A loop phenylalanine, set between an aspartate and a second phenylalanine, was the most distinctive residue of the site addressed on the target, a thiol:disulfide interchange protein DsbD N-terminal domain-containing protein from Gammaproteobacteria. All structures and binding effects described here were computed, and none was measured.

Target sequence: MNIRFLLYSLAFLSGFIFPKAQFEENEILNVDEAFIMNSRILKNKIFISWEIKPGYYLYKKSISIIEGNNTLKHEYDIKNESTIFDDFFGESLIYKNKLSINANLLNIGLNESQDIKIIYQGCAEGKYCYPKRIKSL

Starting binder, a 90-residue minibinder: NEEEEEDEAELEALYQALLAAMQAVIDIVAEADDDDEDEEELEKRLKAALKKLKDKLKELMQKIMSMSSPENKRVMRASALARQILKALQ

Predicted complex (target, then binder):
Amino acid sequence: MNIRFLLYSLAFLSGFIFPKAQFEENEILNVDEAFIMNSRILKNKIFISWEIKPGYYLYKKSISIIEGNNTLKHEYDIKNESTIFDDFFGESLIYKNKLSINANLLNIGLNESQDIKIIYQGCAEGKYCYPKRIKSL
Amino acid sequence: NEEEEEDEAELEALYQALLAAMQAVIDIVAEADDDDEDEEELEKRLKAALKKLKDKLKELMQKIMSMSSPENKRVMRASALARQILKALQ
């Protein structure tokens, strides 16, 4: 690449970067609309499902179920797994469309109430990524 | 809460560091208009400044991805902007 051409291209781009937020906020979808989560507890199991909006994805590694201080081992009932290359994070395993998981609850101590937290994180492909979504049940 | 306040303060610091890295690139471009005699030195400086800019973009995005705060507009603007800048540097 010619260095002088690169220099002029960067100077041109600086005019777009310094007046920040040329991105319209109404184009950013609320995380709960992008990833619609439902959960159900039946007996000693928890079932969690996501409807993932087209053009969005969840990172496989981001998905956790926390009971109290314990990370539950979860199993997948429905998944549409693929690989994406992300300029920030490299090659990553992701889920699209529908995702369903289940886990056995530990029910640690009948005399103690334990919080259940669901953690997931995803992006609008090529546009933006959300911080971790943590839902307390 | 205090965790959200700490995350937002760190995000702001990373955002300011990103702006400083961008300004360093802009300063080098402005110098190139005045003097062509040291093209090797300019190229060396530009490569270093662009590397620092890319490093700050990744640090900012990594912080956004590590945050556990509820979604807010400032975080989402930073997320979108960081991706736009990185795409432009490709």

The binder's first helix lay against the target's N-terminal helix, while its second and third helices met target Phe88. Each variant carried one replacement in the binder and was compared with the incumbent, the best design up to that point.

Binding was evaluated for p.Ser79Asp, which was predicted to hurt it. The serine, in the third helix, had hydrogen-bonded to the backbone of target Cys129, whereas the variant could not be placed reliably. A charged carboxylate was probably a poor substitute for a small hydroxyl that can donate a hydrogen bond.

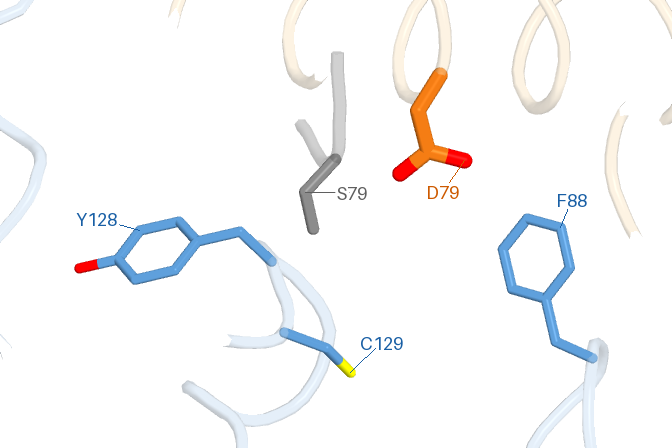
The p.Ser79Asp variant laid onto the earlier pose near Phe88, Tyr128 and Cys129, with the old side chain gray, the new one orange and target residues blue. In every panel, a dashed line is a polar contact in that particular model; the text counts only contacts that most of the models share.

Introduced into the third helix, p.Leu86Arg gave a severely compromised predicted affinity. Leucine had rested against target Asp87 and Phe88, but no dependable arrangement emerged with arginine. Despite the neighboring aspartate, the position seemed to require an uncharged side chain.

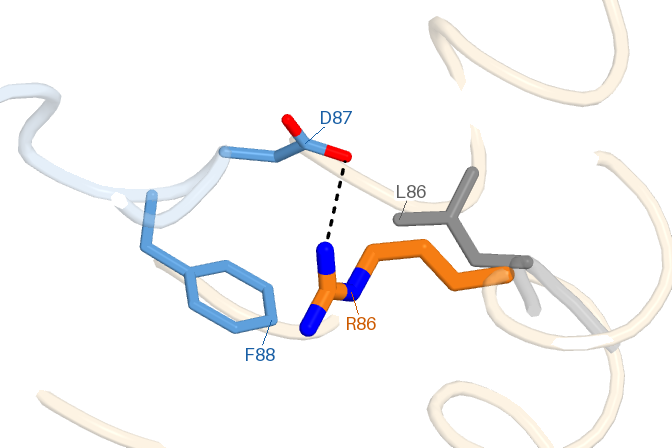
The p.Leu86Arg replacement with target Asp87 and Phe88.

With p.Leu86Met, the binder was expected to bind much more avidly, and this variant became the incumbent. Methionine kept leucine's partners, target Asp87 and Phe88, so the contacts alone did not explain the gain. Its flexible, unbranched chain may have fitted the aromatic ring better while remaining nonpolar.

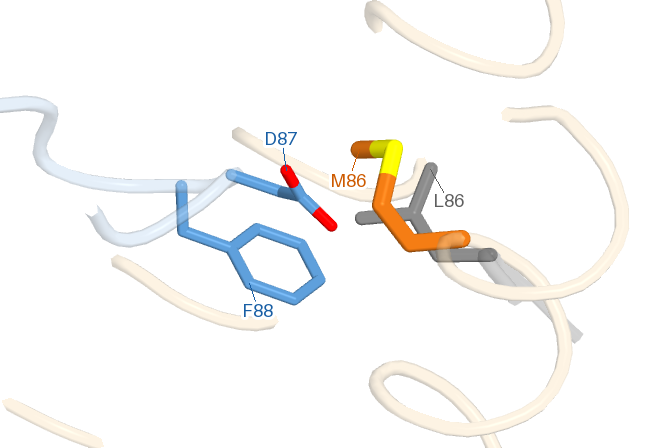
The p.Leu86Met replacement with target Asp87 and Phe88.

The modelled outcome of p.Lys73Asn was a less stable complex. In the third helix, lysine had formed a salt bridge with target Glu25, which the shorter, neutral asparagine only grazed. Loss of that charge pair was the likely cause, although binder Ser68 also left target Ile134.

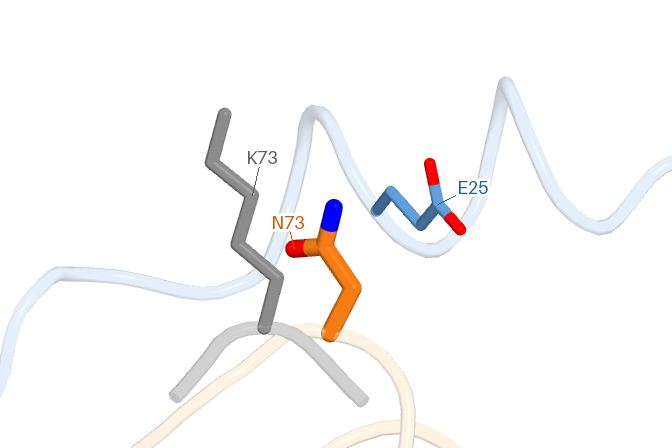
The p.Lys73Asn replacement with target Glu25.

Swapped into the incumbent, p.Leu53Gln greatly impaired predicted binding. This second-helix leucine had only brushed target Leu13, and glutamine found no lasting partner. The binder shifted, and its Met61 and Met65 lost target Phe89 and Tyr59, respectively. The leucine may therefore have supported the binder's own hydrophobic core.

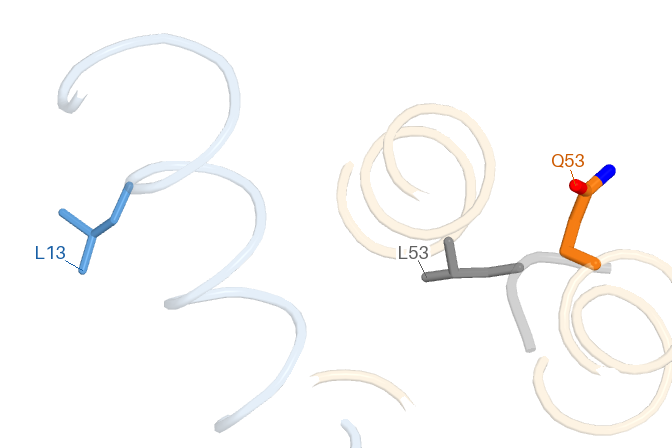
The p.Leu53Gln replacement with target Leu13.

When placed in the incumbent, p.Glu43Gln left computed binding about where it was and was not kept. The second-helix glutamate had touched target Met1, whereas glutamine made no consistent contact. Neither that contact at the chain's end nor the charge appeared important.

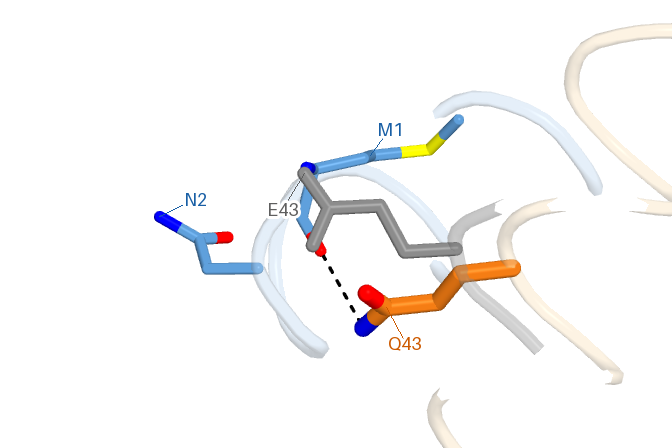
The p.Glu43Gln replacement with target Met1 and Asn2.

Binding was next evaluated for p.Met67Gln, which was predicted to hurt it badly. The residue, in the loop between the second and third helices, kept its backbone hydrogen bond with target Lys132 and gained contact with target Pro131. Binder Gln90 also gained a hydrogen bond to target Asp87. These contacts did not account for the decline.

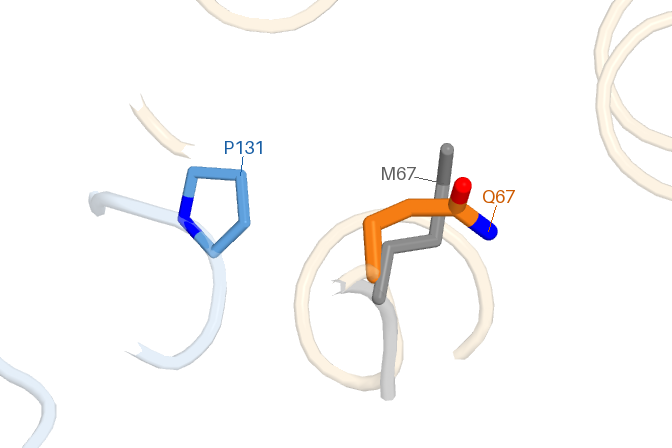
The p.Met67Gln replacement with target Pro131.

Introduced into the same loop, p.Pro70Tyr gave a far poorer predicted affinity. Proline had nestled against target Val31 and Pro131, whereas tyrosine merely skimmed target Pro131 and Lys132. The binder moved, and its Ser68 lost target Ile134. The compact, rigid proline probably held the loop in a shape that suited this surface.

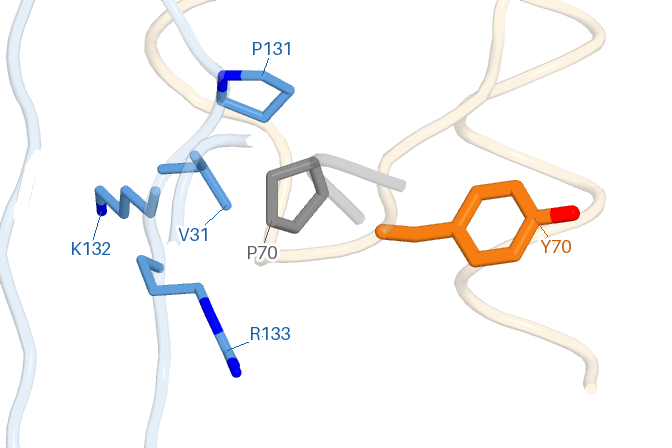
The p.Pro70Tyr replacement with target Val31, Pro131, Lys132 and Arg133.

With p.Ser68Lys, the binder was expected to bind less avidly. Both residues touched target Ile134 from the loop, so no lost contact explained the result. A positive charge near target Lys132 may have been unfavorable.

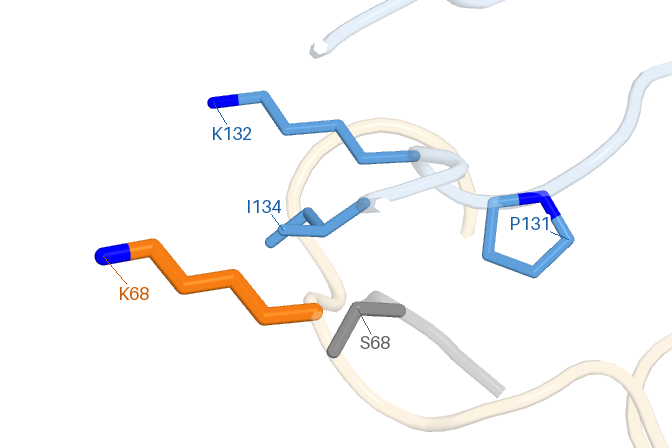
The p.Ser68Lys replacement with target Pro131, Lys132 and Ile134.

The modelled outcome of p.Ala80Gly was a complex of essentially unchanged stability, and the incumbent stood. The third-helix alanine had contacted target Phe23, whereas glycine lay marginally against target Lys127 and Tyr128. Gains elsewhere, including binder Leu57 against target Phe88, may have offset the missing methyl group.

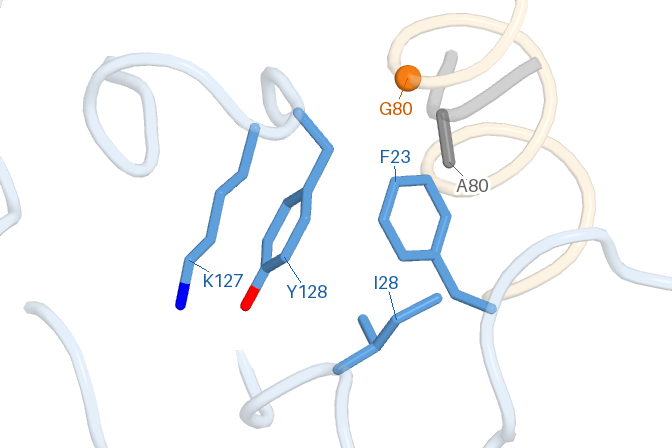
The p.Ala80Gly replacement with target Phe23, Ile28, Lys127 and Tyr128.

Swapped into the incumbent, p.Ala88Ile did not appreciably alter predicted binding and was set aside. Near the end of the third helix, alanine had met target Phe12, while isoleucine met target Ser9 and Leu13. The added bulk apparently traded one patch of the target helix for another.

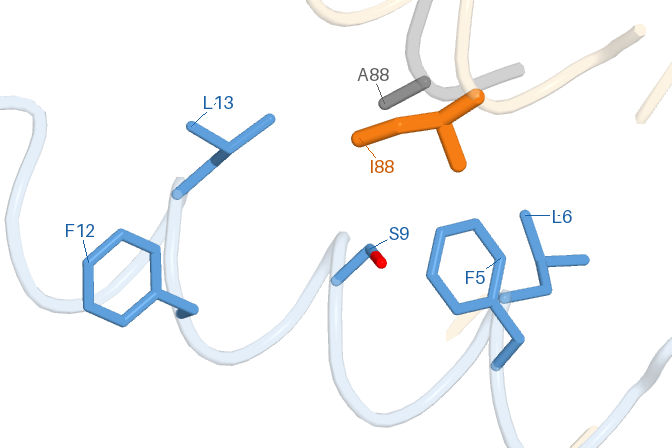
The p.Ala88Ile replacement with target Ser9, Phe12 and Leu13.

When placed in the third helix, p.Gln84Arg shifted computed binding favorably, and it joined Met86 in a new incumbent. Glutamine had contacted target Phe23, and arginine reached target Leu13 as well. No salt bridge appeared, so the benefit plausibly came from a longer side chain spanning both hydrophobic residues.

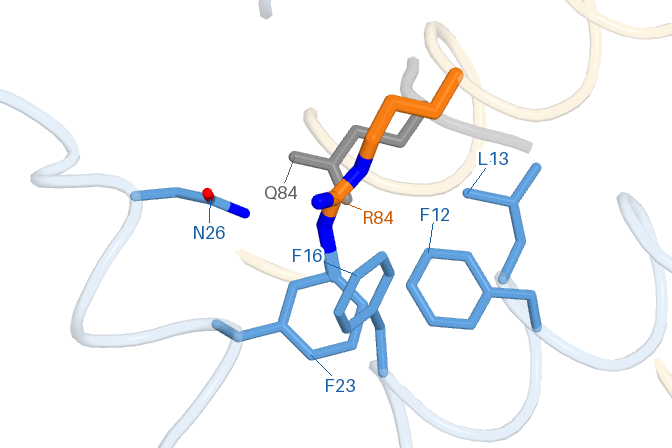
The p.Gln84Arg replacement with target Leu13, Phe16 and Phe23.

Binding was evaluated for p.Leu57Ile, which was predicted to hurt it greatly. Either side chain touched target Phe88 from the second helix, but with isoleucine the binder changed position. Its Ile64 lost target Pro131, and its Pro70 lost target Val31 and Tyr130. Branching close to the backbone may have disturbed the seating of the helix.

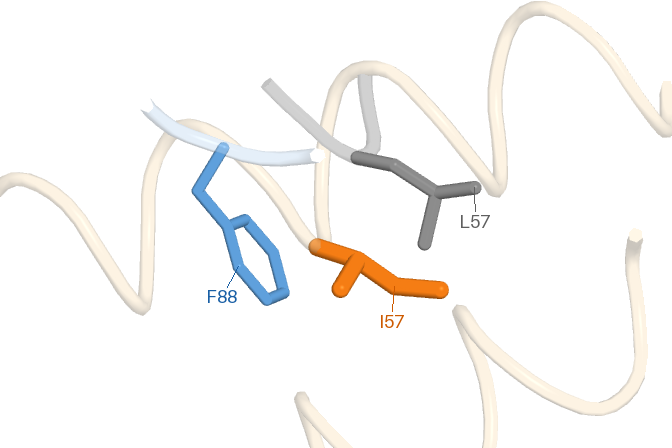
The p.Leu57Ile replacement with target Phe88.

Introduced into the first helix, p.Val29Leu gave a largely conserved predicted affinity and was not retained. Leucine preserved valine's contacts with target Ile3 and Leu7 and added target Leu6. This hydrophobic patch seemed to accept extra bulk without rewarding it.

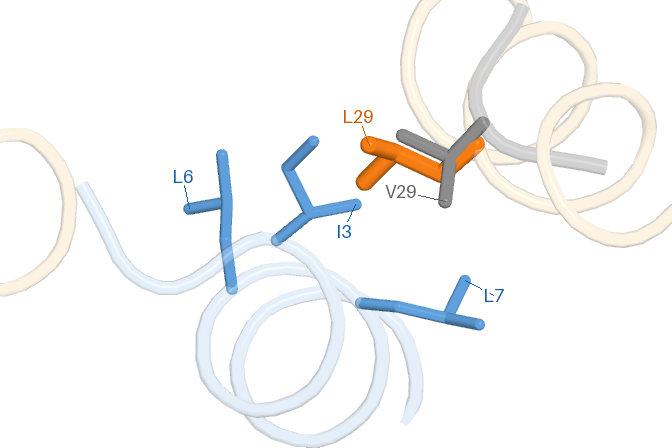
The p.Val29Leu replacement with target Ile3, Leu6 and Leu7.

With p.Met65Ser, the binder was expected to bind far less avidly. From the second helix, methionine had lain among target Tyr59, Phe89, Gln121 and Cys129. Serine kept Phe89 and the backbone hydrogen bond to Gln121, even adding a side-chain bond to the latter, but it lost Tyr59 and Cys129, and the binder shifted. The polar gain apparently could not compensate for a vacated pocket.

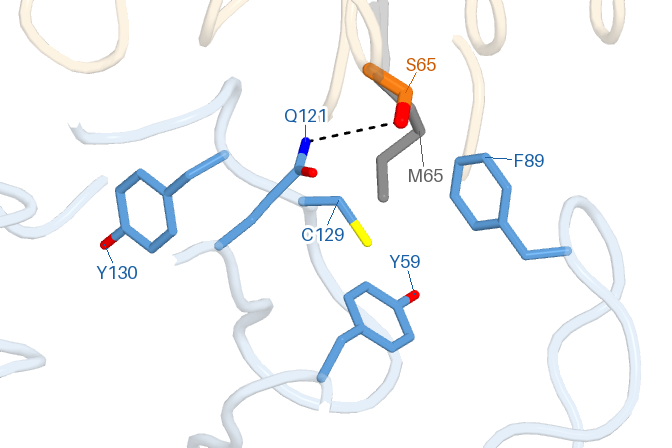
The p.Met65Ser replacement with target Tyr59, Phe89, Gln121 and Cys129.

The modelled outcome of p.Met67Gln, now alongside Arg84, was a destabilized complex, though less markedly so than before. Glutamine again kept the backbone bond with target Lys132 and touched target Pro131, while binder Ile64 lost that proline. Taken together, the results suggested that methionine helped organize the loop, although the contacts left this uncertain.

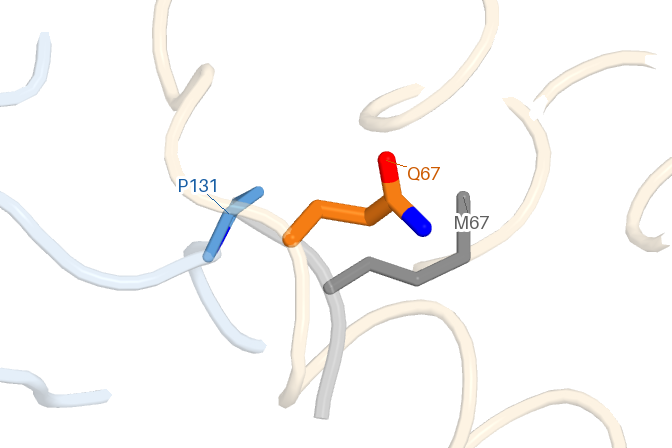
The p.Met67Gln replacement with target Pro131.

Swapped into the incumbent, p.Arg84Glu impaired predicted binding. Glutamate held neither of arginine's partners, target Leu13 and Phe23, and the binder moved, loosening the contacts of its Ile64 and Pro70. Since the similarly sized glutamine had reached Phe23, the negative charge was probably unwelcome in addition to the lost length.

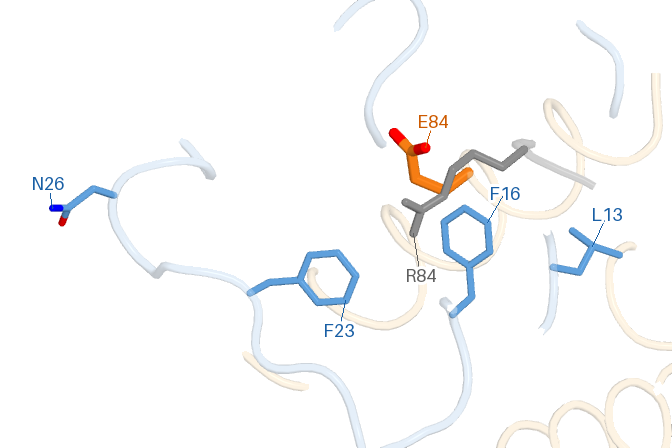
The p.Arg84Glu replacement with target Leu13, Phe16 and Phe23.

When placed in the second helix, p.Met61Trp shifted computed binding very unfavorably. Methionine had fitted against target Phe88 and Phe89, whereas the variant yielded no trustworthy binding geometry. The large, rigid indole was probably too bulky for that space.

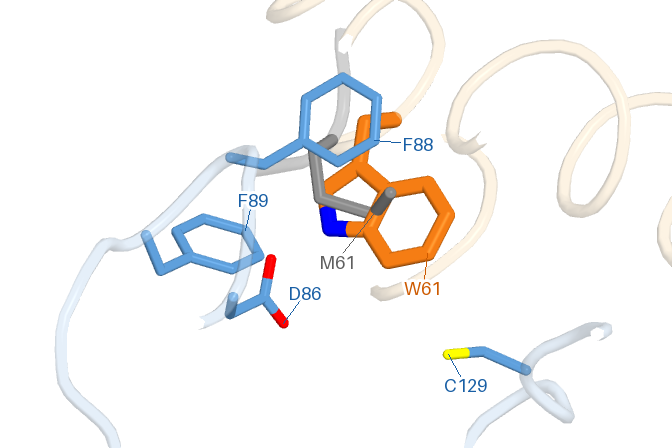
The p.Met61Trp replacement with target Asp86, Phe88, Phe89 and Cys129.

Binding was evaluated for p.Asp33Gln, which was predicted neither to help nor to hurt noticeably, and the incumbent stayed. The first-helix aspartate had only just reached target Arg4, and glutamine had no stable partner, consistent with a peripheral position.

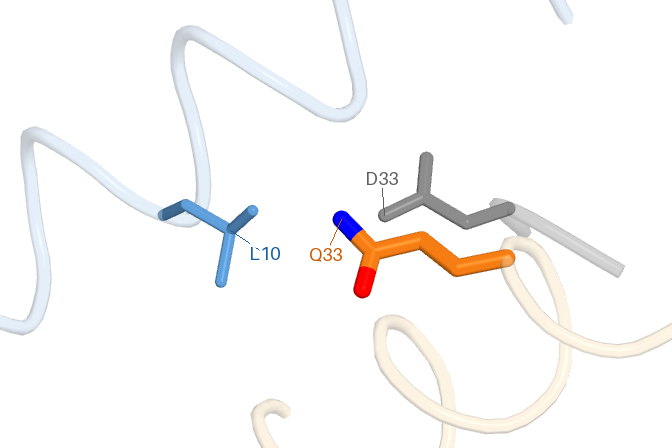
The p.Asp33Gln replacement near target Leu10, with the old binder laid onto the new pose.

The best design overall carried p.Gln84Arg and p.Leu86Met. It was predicted to bind far better than the starting binder, with a confidently modelled interface.

Final binder sequence: NEEEEEDEAELEALYQALLAAMQAVIDIVAEADDDDEDEEELEKRLKAALKKLKDKLKELMQKIMSMSSPENKRVMRASALARRIMKALQ

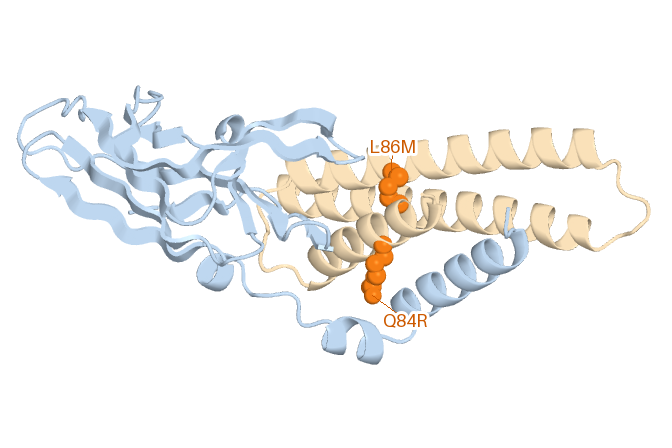
The final complex, with the target pale blue, the binder pale orange and the side chains that differ from the start as orange spheres.

In sum, the predictions favored closely fitted nonpolar side chains around target Phe88 and Phe89: leucine at binder position 57 and methionine at 61, 65 and 86. They also favored the long Arg84 across target Leu13 and Phe23, the Ser79 hydrogen bond to target Cys129, and lysine at 73, probably for its pairing with target Glu25. Binder Arg83 paired with target Asp86 in both the starting and final designs but was never varied. Beside target Pro131 to Ile134, the preferred binder loop retained Met67, Ser68 and Pro70, and Leu53 appeared to support the interface from behind.

The predictions disfavored acidic residues at binder positions 79 and 84, basic ones at 68 and 86, glutamine at 53 and 67, aromatic bulk at 61 and 70, β-branching at 57, and a small polar residue at 65. Positions 29, 33, 43, 80 and 88 tolerated the replacements tried without predicted benefit.